Design review of a minibinder against a bacterial metallophosphoesterase

Target sequence: MDAPGAGANLFETQSGKTVLVMNVLGRIHMDPMDCPFSAVEKELAACPMGMVADAIIVDMHCEATSEKMAMGHFCDGRASLVVGTHTHVPTADCQILPGGTAYQTDAGRCCDYDSVIGNEKEEPLRRFTPRLSGGRYTPAHGPATICGVYVETDDKTGLATRVEPIRVGGRLSQAIPVLA

Starting binder, 72 residues: SPNPLRILFFYFDSEDLPELPDVEWMDVIIFLERDLDAEEPIWLVTLVEIWRDKDGNLHPEQIDFRMPDDNQ

Here is the predicted structure of the unmutated complex.
């Protein structure tokens, strides 16, 4: 019914379900911006899960892991998934929080991991060592790992009934959700 | 729950979409990309729903939309 605010979009699936997707930015070690917690609270109040949205996905694009974890707990019981981005490396903490919200601190970047967070390693190495920086970062082009998070939701509540990390292909240890 | 939503979340910050995994059973796939080259930072969100028709054939349907940066 009501349009989502900035950083949010409500999508209707072919099966007639509604999914709210939020992209918010953390503030710690990042550019100044509006509070991500206030932004998420506004959208959760406007589109309550189980009433307006059938599922709610929150992308916490954020540097500080404490801020990411705080967002997870802030949304717990009111979102299907809170997942971090920005720090690029998939984390080992994929879980369902006590209130029923799936959470992982960082989903990981879909990239070649023979790299510095997805970039060809020569230039980042030059910037972190006593060598002159000579160029810009470029993507690494070797075999990629597809990184992500898999969530199954309850039809009535939208809460997570299952969550698993995804790591498919490339150099990272493999994690492929098994369907029942 | 007899018909759960099955949601697959990916993140990348390039214009190349990854090869979709073999997800013939998935209802919703969410790809997120942040366009850092735009004059103002924006989110490019790609949502792919894979639905099964009456004959059992899978049909990916891609929906692209732009979301403003929430700090602008």
């Amino acid at each position: 019914m009501d349009a989502p605010g900035a950083g949010a979009n409500l999508f209707e699936t072919q099966s007639g379900k509604t999914v709210l997707v939020m992209n918010v930015l953390g503030r710690i070690h990042m550019d100044p911006m509006d509070c991500p917690f206030s932004a998420v609270e506004k959208e959760l109040a406007a589109c309550p899960m189980g009433m307006v949205a059938d599922a709610i996905i929150v992308d916490m694009h954020c540097e500080a892991t404490s801020e990411k974890m705080a967002m997870g707990h802030f949304c717990d019981g009111r979102a299907s998934l809170v997942v971090g981005t920005h720090t690029h490396v998939p984390t080992a903490d994929c879980q369902i929080l006590p209130g029923g919200t799936a959470y992982q601190t960082d989903a990981g970047r879909c990239c070649d991991y023979d790299s510095v967070i997805g970039n060809e390693k020569e230039e980042p190495l030059r910037r972190f060592t006593p060598r002159l920086s000579g160029g810009r970062y470029t993507p690494a082009h070797g075999p990629a790992t597809i990184c992500g998070v898999y969530v199954e939701t309850d039809d009535k509540t939208g809460l997570a009934t299952r969550v698993e990390p995804i790591r498919v292909g490339g150099r990272l240890s493999q994690a492929i959700p098994v369907l029942a | 729950s007899p018909n759960p939503l099955r949601i697959l979340f990916f993140y990348f910050d390039s214009e190349d979409l990854p090869e979709l995994p073999d997800v013939e059973w998935m209802d919703v796939i969410i790809f997120l990309e942040r366009d850092l080259d735009a004059e103002e930072p924006i989110w490019l969100v790609t949502l792919v729903e894979i639905w099964r028709d009456k004959d059992g054939n899978l049909h990916p349907e891609q929906i692209d939309f732009r979301m403003p940066d929430d700090n602008q």

The site centers on the target strand running from I146 to T153. The binder's first strand pairs with it and lays side chains across target I57, V83, Y150 and I166, with target K17 and D155 at one end and R109 and C110 at the other. None of these binders has been made or assayed, so every structure and outcome is a computed prediction. Each round alters the incumbent, the best design so far, and is compared with it.

Round 1 makes D13E, at a first-strand aspartate that forms a salt bridge with target R109. The variant is predicted to be a better binder than the starting design and becomes the incumbent. E13 keeps the bridge and adds a hydrogen bond to target H88, probably because one more methylene lets the carboxylate reach both.

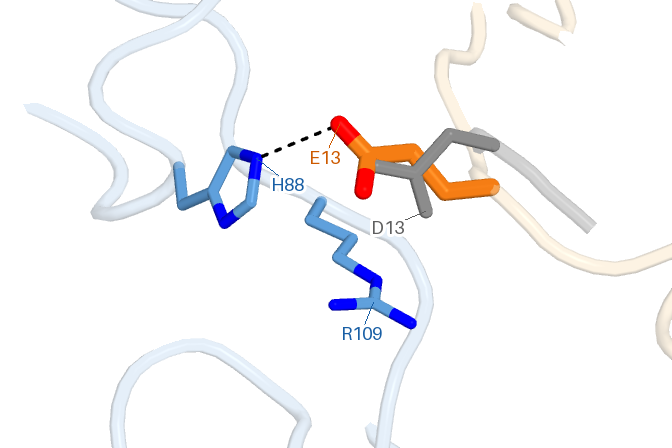
D13E near target H88 and R109, with the old side chain gray, the new one orange and target residues blue. Throughout, dashed lines are the polar contacts of just the one model drawn; some don't hold up in repeat predictions, and the text doesn't count them.

Round 2 makes L5V/F12S/W25F. Binder L5 rests against target K17 and bonds to the T153 backbone, F12 grazes R109 and C110, and W25 covers Y150, P177 and L179. The set is likely detrimental to binding and is dropped. V5 keeps the backbone bonds and S12 remains marginal, but F25 has no lasting target contact. The smaller ring may be the cost, though the substitutions are not separated.

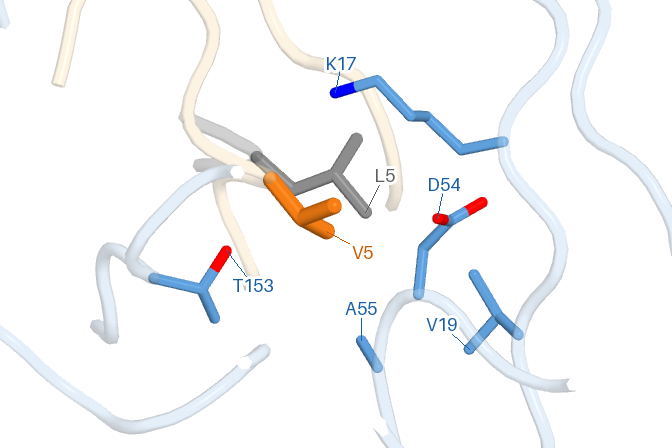
L5V beside target K17, A55 and T153.

Round 3 makes L8W/W43K. Binder L8 lies on target Y150 and I166, and W43 on target N23 and H61. Predicted affinity declines, and the incumbent stays. W8 extends to target P177 and L179, while binder W25 loses Y150 and P177, suggesting that the two indoles compete for one surface. K43 only brushes target N23, so either substitution could be responsible.

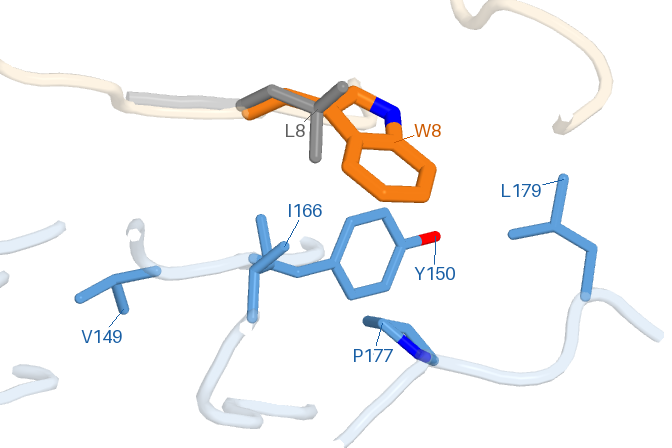
L8W among target Y150, I166, P177 and L179.

Round 4 makes P4N/F10N. Binder P4 hardly meets target K17 and T153, whereas F10 sits among C110, I146, C147, G148 and I166. The pair produces a predicted loss in binding and is discarded. N4 gains contact with target T153. N10 hydrogen-bonds to the C147 backbone but leaves I146, G148 and I166, probably a poor exchange for a ring covering a nonpolar patch.

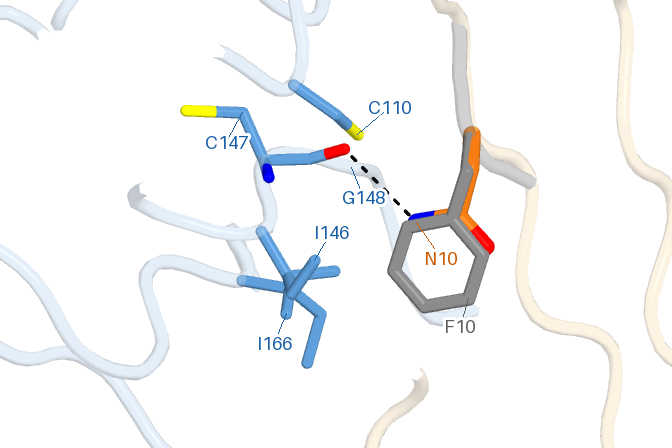
F10N against target C110, I146, C147, G148 and I166.

Round 5 makes N3S/L5E/R66W. Binder N3 forms backbone hydrogen bonds with target K17 and D155, L5 touches K17 and pairs with T153, and R66 has no stable partner. The result is a probable large improvement, and all three are carried forward. S3 loses its bonds, E5 retains only the T153 pairing, and W66 stays clear of the target. The pose moves, with binder E15 and D16 engaging target R109 as E13 loses its bridge. These contacts do not readily explain so large a gain.

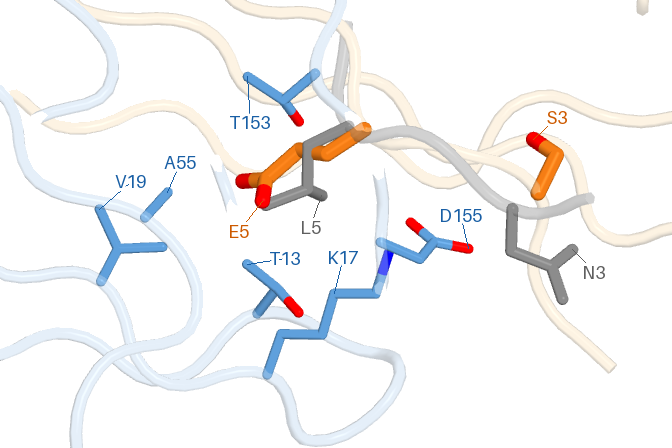
L5E and N3S near target K17, T153 and D155.

Round 6 makes S3N/L8F. Binder S3 only skims target K17 and D155, and L8 lies on Y150 and I166. The variant is modelled as a better binder and becomes the incumbent. N3 recovers its backbone bonds, F8 adds target L179, and binder E5 now forms a salt bridge with K17. Phenylalanine may fill this surface without the crowding suspected for tryptophan, but the restored N3 could equally account for the gain.

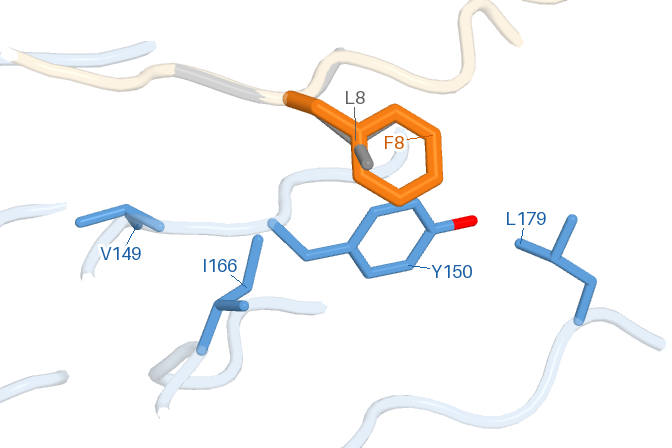
L8F beside target Y150, I166 and L179.

Round 7 makes N3S/E5D/I7Y. Binder N3 bonds to target K17 and D155, E5 holds K17 and T153, and I7 touches I57 while pairing with V151. The combination is likely to be strongly detrimental and is rejected. S3 and D5 keep only faint contacts, and Y7 takes over target K17 and T153. The strand appears to slip by two residues, perhaps because aspartate is too short or tyrosine too bulky for the original seat.

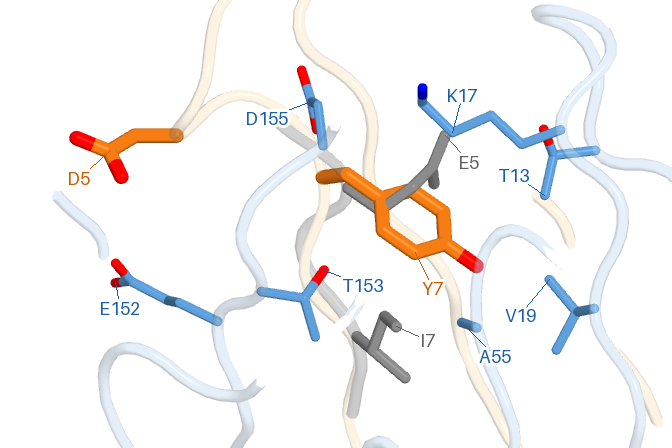
I7Y and E5D near target K17, E152 and T153, with the old binder laid onto the new pose.

Round 8 makes E5D/Y11W. Binder E5 anchors at target K17 and T153, while Y11 lies against H61 and T85 and pairs with the C110 backbone. Computed affinity declines, so neither is kept. The pose changes: D5 is nearly detached, binder I7 pairs with target T153, and W11 moves to I57, D59, V83 and V149, largely the territory of binder F9. This looks like the same slip, and the shared E5D is a suspect, although it is not isolated.

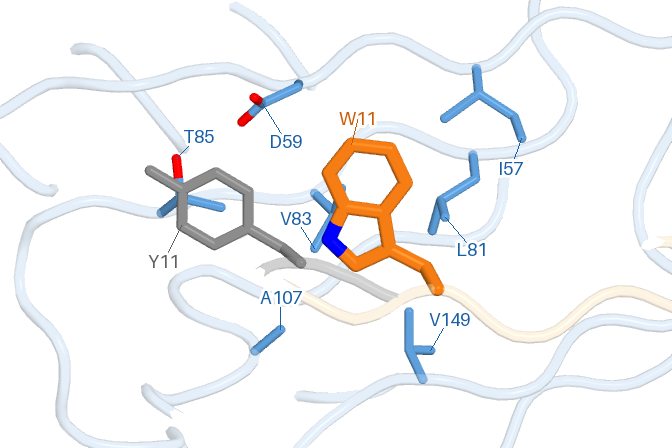
Y11W near target I57, D59, V83 and V149, with the old binder laid onto the new pose.

Round 9 makes E5L/D27V/L58I. Binder E5 bridges to target K17, D27 hydrogen-bonds to N23 but sits near the like-charged D59, and L58 touches G5, A6 and N23. Together they produce no net change in predicted binding, and the incumbent stands. L5 keeps the T153 pairing without the salt bridge, V27 scarcely reaches the target, and I58 loses N23. Relief of the repulsion with target D59 may offset these losses.

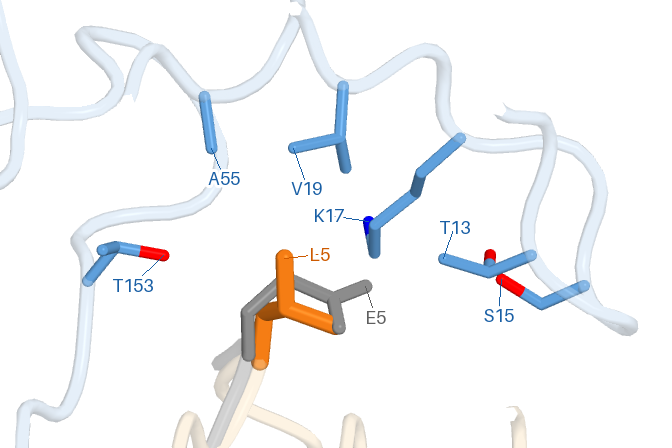
E5L near target K17 and T153.

Round 10 makes S1D/F9N. Binder S1 hydrogen-bonds to target D155, and F9 covers D59, V83, T85 and A107. The outcome is a probable impairment, and the pair is set aside. D1 disengages, plausibly repelled by target D155. N9 keeps the backbone pairing with V149 but none of the ring's packing, which suggests that pairing alone is insufficient here, though either substitution could matter.

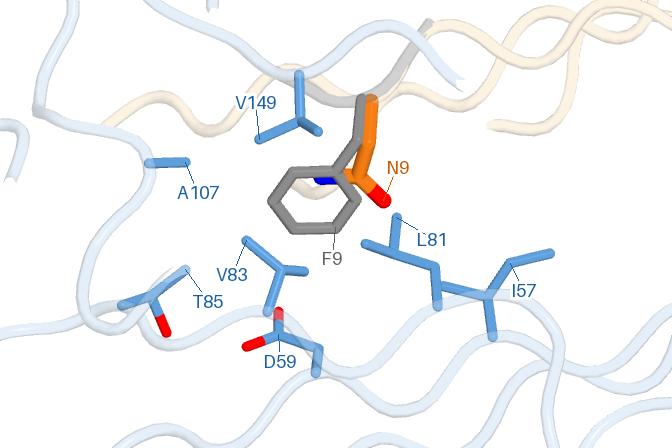
F9N among target D59, V83, T85 and A107.

Round 11 makes Y11H/D16E. Binder Y11 contacts target H61, T85 and C110, and D16 forms a salt bridge with R109. The variant is expected to bind about as well as the incumbent, which stays. H11 retains only target T85, while E16 keeps the bridge and reaches C110 and C111. The changes may cancel, or both may matter little.

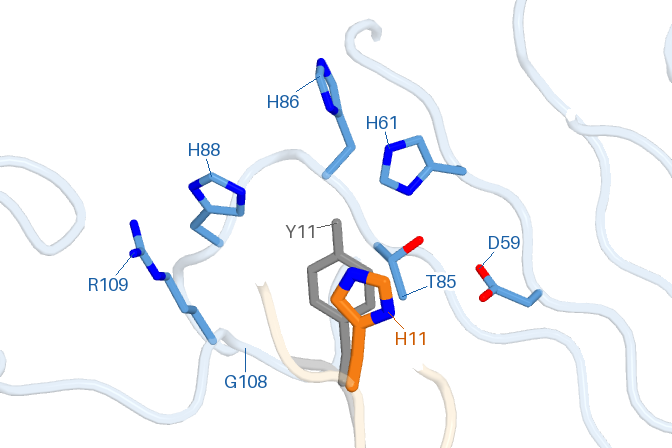
Y11H near target H61 and T85.

Round 12 makes L58I/Q62E/D64N in the fourth strand. Binder L58 touches target G5, A6 and N23, Q62 hydrogen-bonds to the E12 backbone, and D64 meets Q14. The set is likely very detrimental and is dropped. I58 only grazes target N9, E62 trades its bond for contact with F11, and N64 stays at Q14. The pose shifts and binder I7 again pairs with target T153. L58I also appears in a neutral set, so a new charge near target E12 is a plausible but unproven cause.

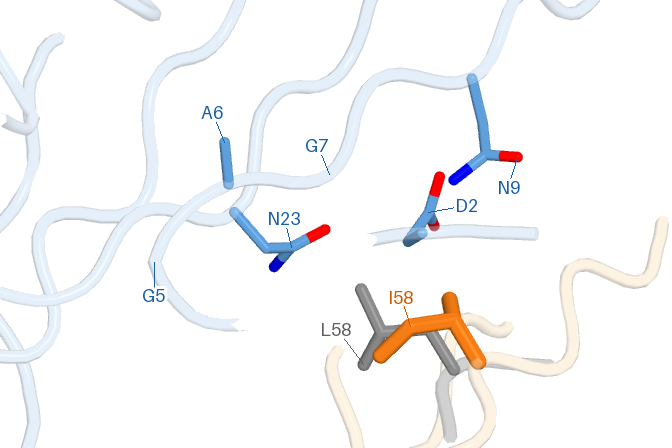
L58I near target G5, A6, N9 and N23.

Round 13 makes P2N/E33R/G56V. Binder P2 brushes target D155, E33 hydrogen-bonds to T13 and S15, and G56 pairs with the G5 backbone. Predicted affinity holds steady, and nothing is carried forward. N2 and V56 make no persistent contact. R33 gains a salt bridge to target D155 but approaches the positive K17, so gains and losses may balance.

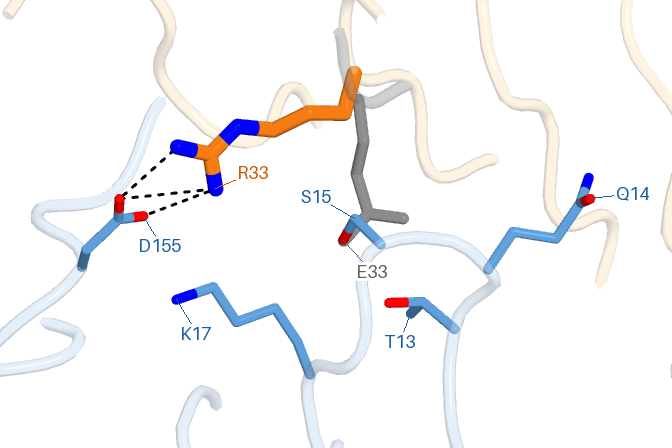
E33R near target T13, S15, K17 and D155.

Round 14 makes Y11H alone, replacing the tyrosine that meets target H61, T85 and C110. It produces no net change in modelled binding, and the tyrosine stays. H11 again touches only target T85, suggesting that the tyrosine's other contacts are dispensable and that D16E had little to compensate for.

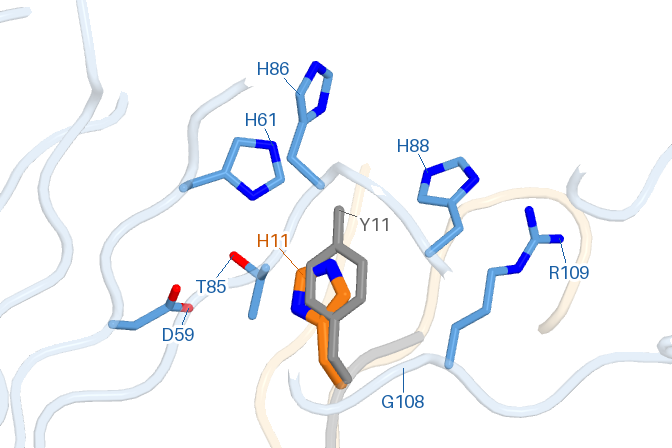
Y11H beside target H61, T85 and H88.

Round 15 makes E5L alone, removing the glutamate that bridges to target K17 and bonds to T153. The verdict is a probable large impairment, and the incumbent remains. L5 keeps the backbone bonds and still touches K17, but the bridge is gone and the pose moves, separating binder E13 from target H88 and D16 from R109. Glutamate may help set the whole pose. Its value seems to depend on context, since the same substitution shows no net cost alongside D27V/L58I.

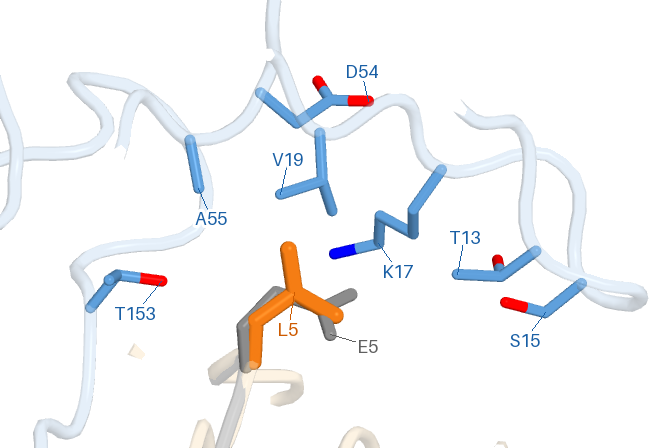
E5L beside target K17, A55 and T153.

The best design is the round 6 incumbent, which carries L5E/L8F/D13E/R66W and is predicted to bind far better than the start, with a confidently modelled interface.

Final binder: SPNPERIFFFYFESEDLPELPDVEWMDVIIFLERDLDAEEPIWLVTLVEIWRDKDGNLHPEQIDFWMPDDNQ

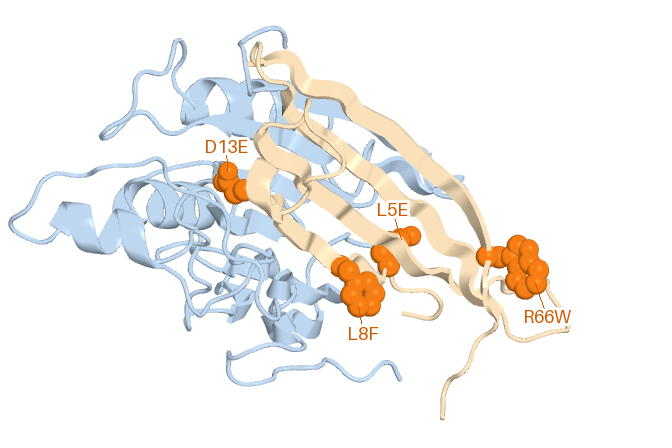
The final complex, with the target pale blue, the binder pale orange and side chains that differ from the start as orange spheres.

The predictions favor a first strand held in register, with binder positions 5, 7 and 9 paired to target T153, V151 and V149. They favor glutamate at binder position 5 beside target K17, and glutamate at 13 reaching target H88 and R109, each supported by a single substitution. Evidence from combined substitutions favors isoleucine at 7 against target I57, and phenylalanines at 8 over Y150 and I166, at 9 over V83 and A107, and at 10 over I146 and G148. Binder position 11 accepts tyrosine or histidine, and acidic residues at 15 and 16 complement target R109. On the same combined evidence, the predictions argue against asparagine at 9 or 10, aspartate at 1 or 5, tyrosine at 7, tryptophan at 8 or 11, and changing positions 58, 62 and 64 together.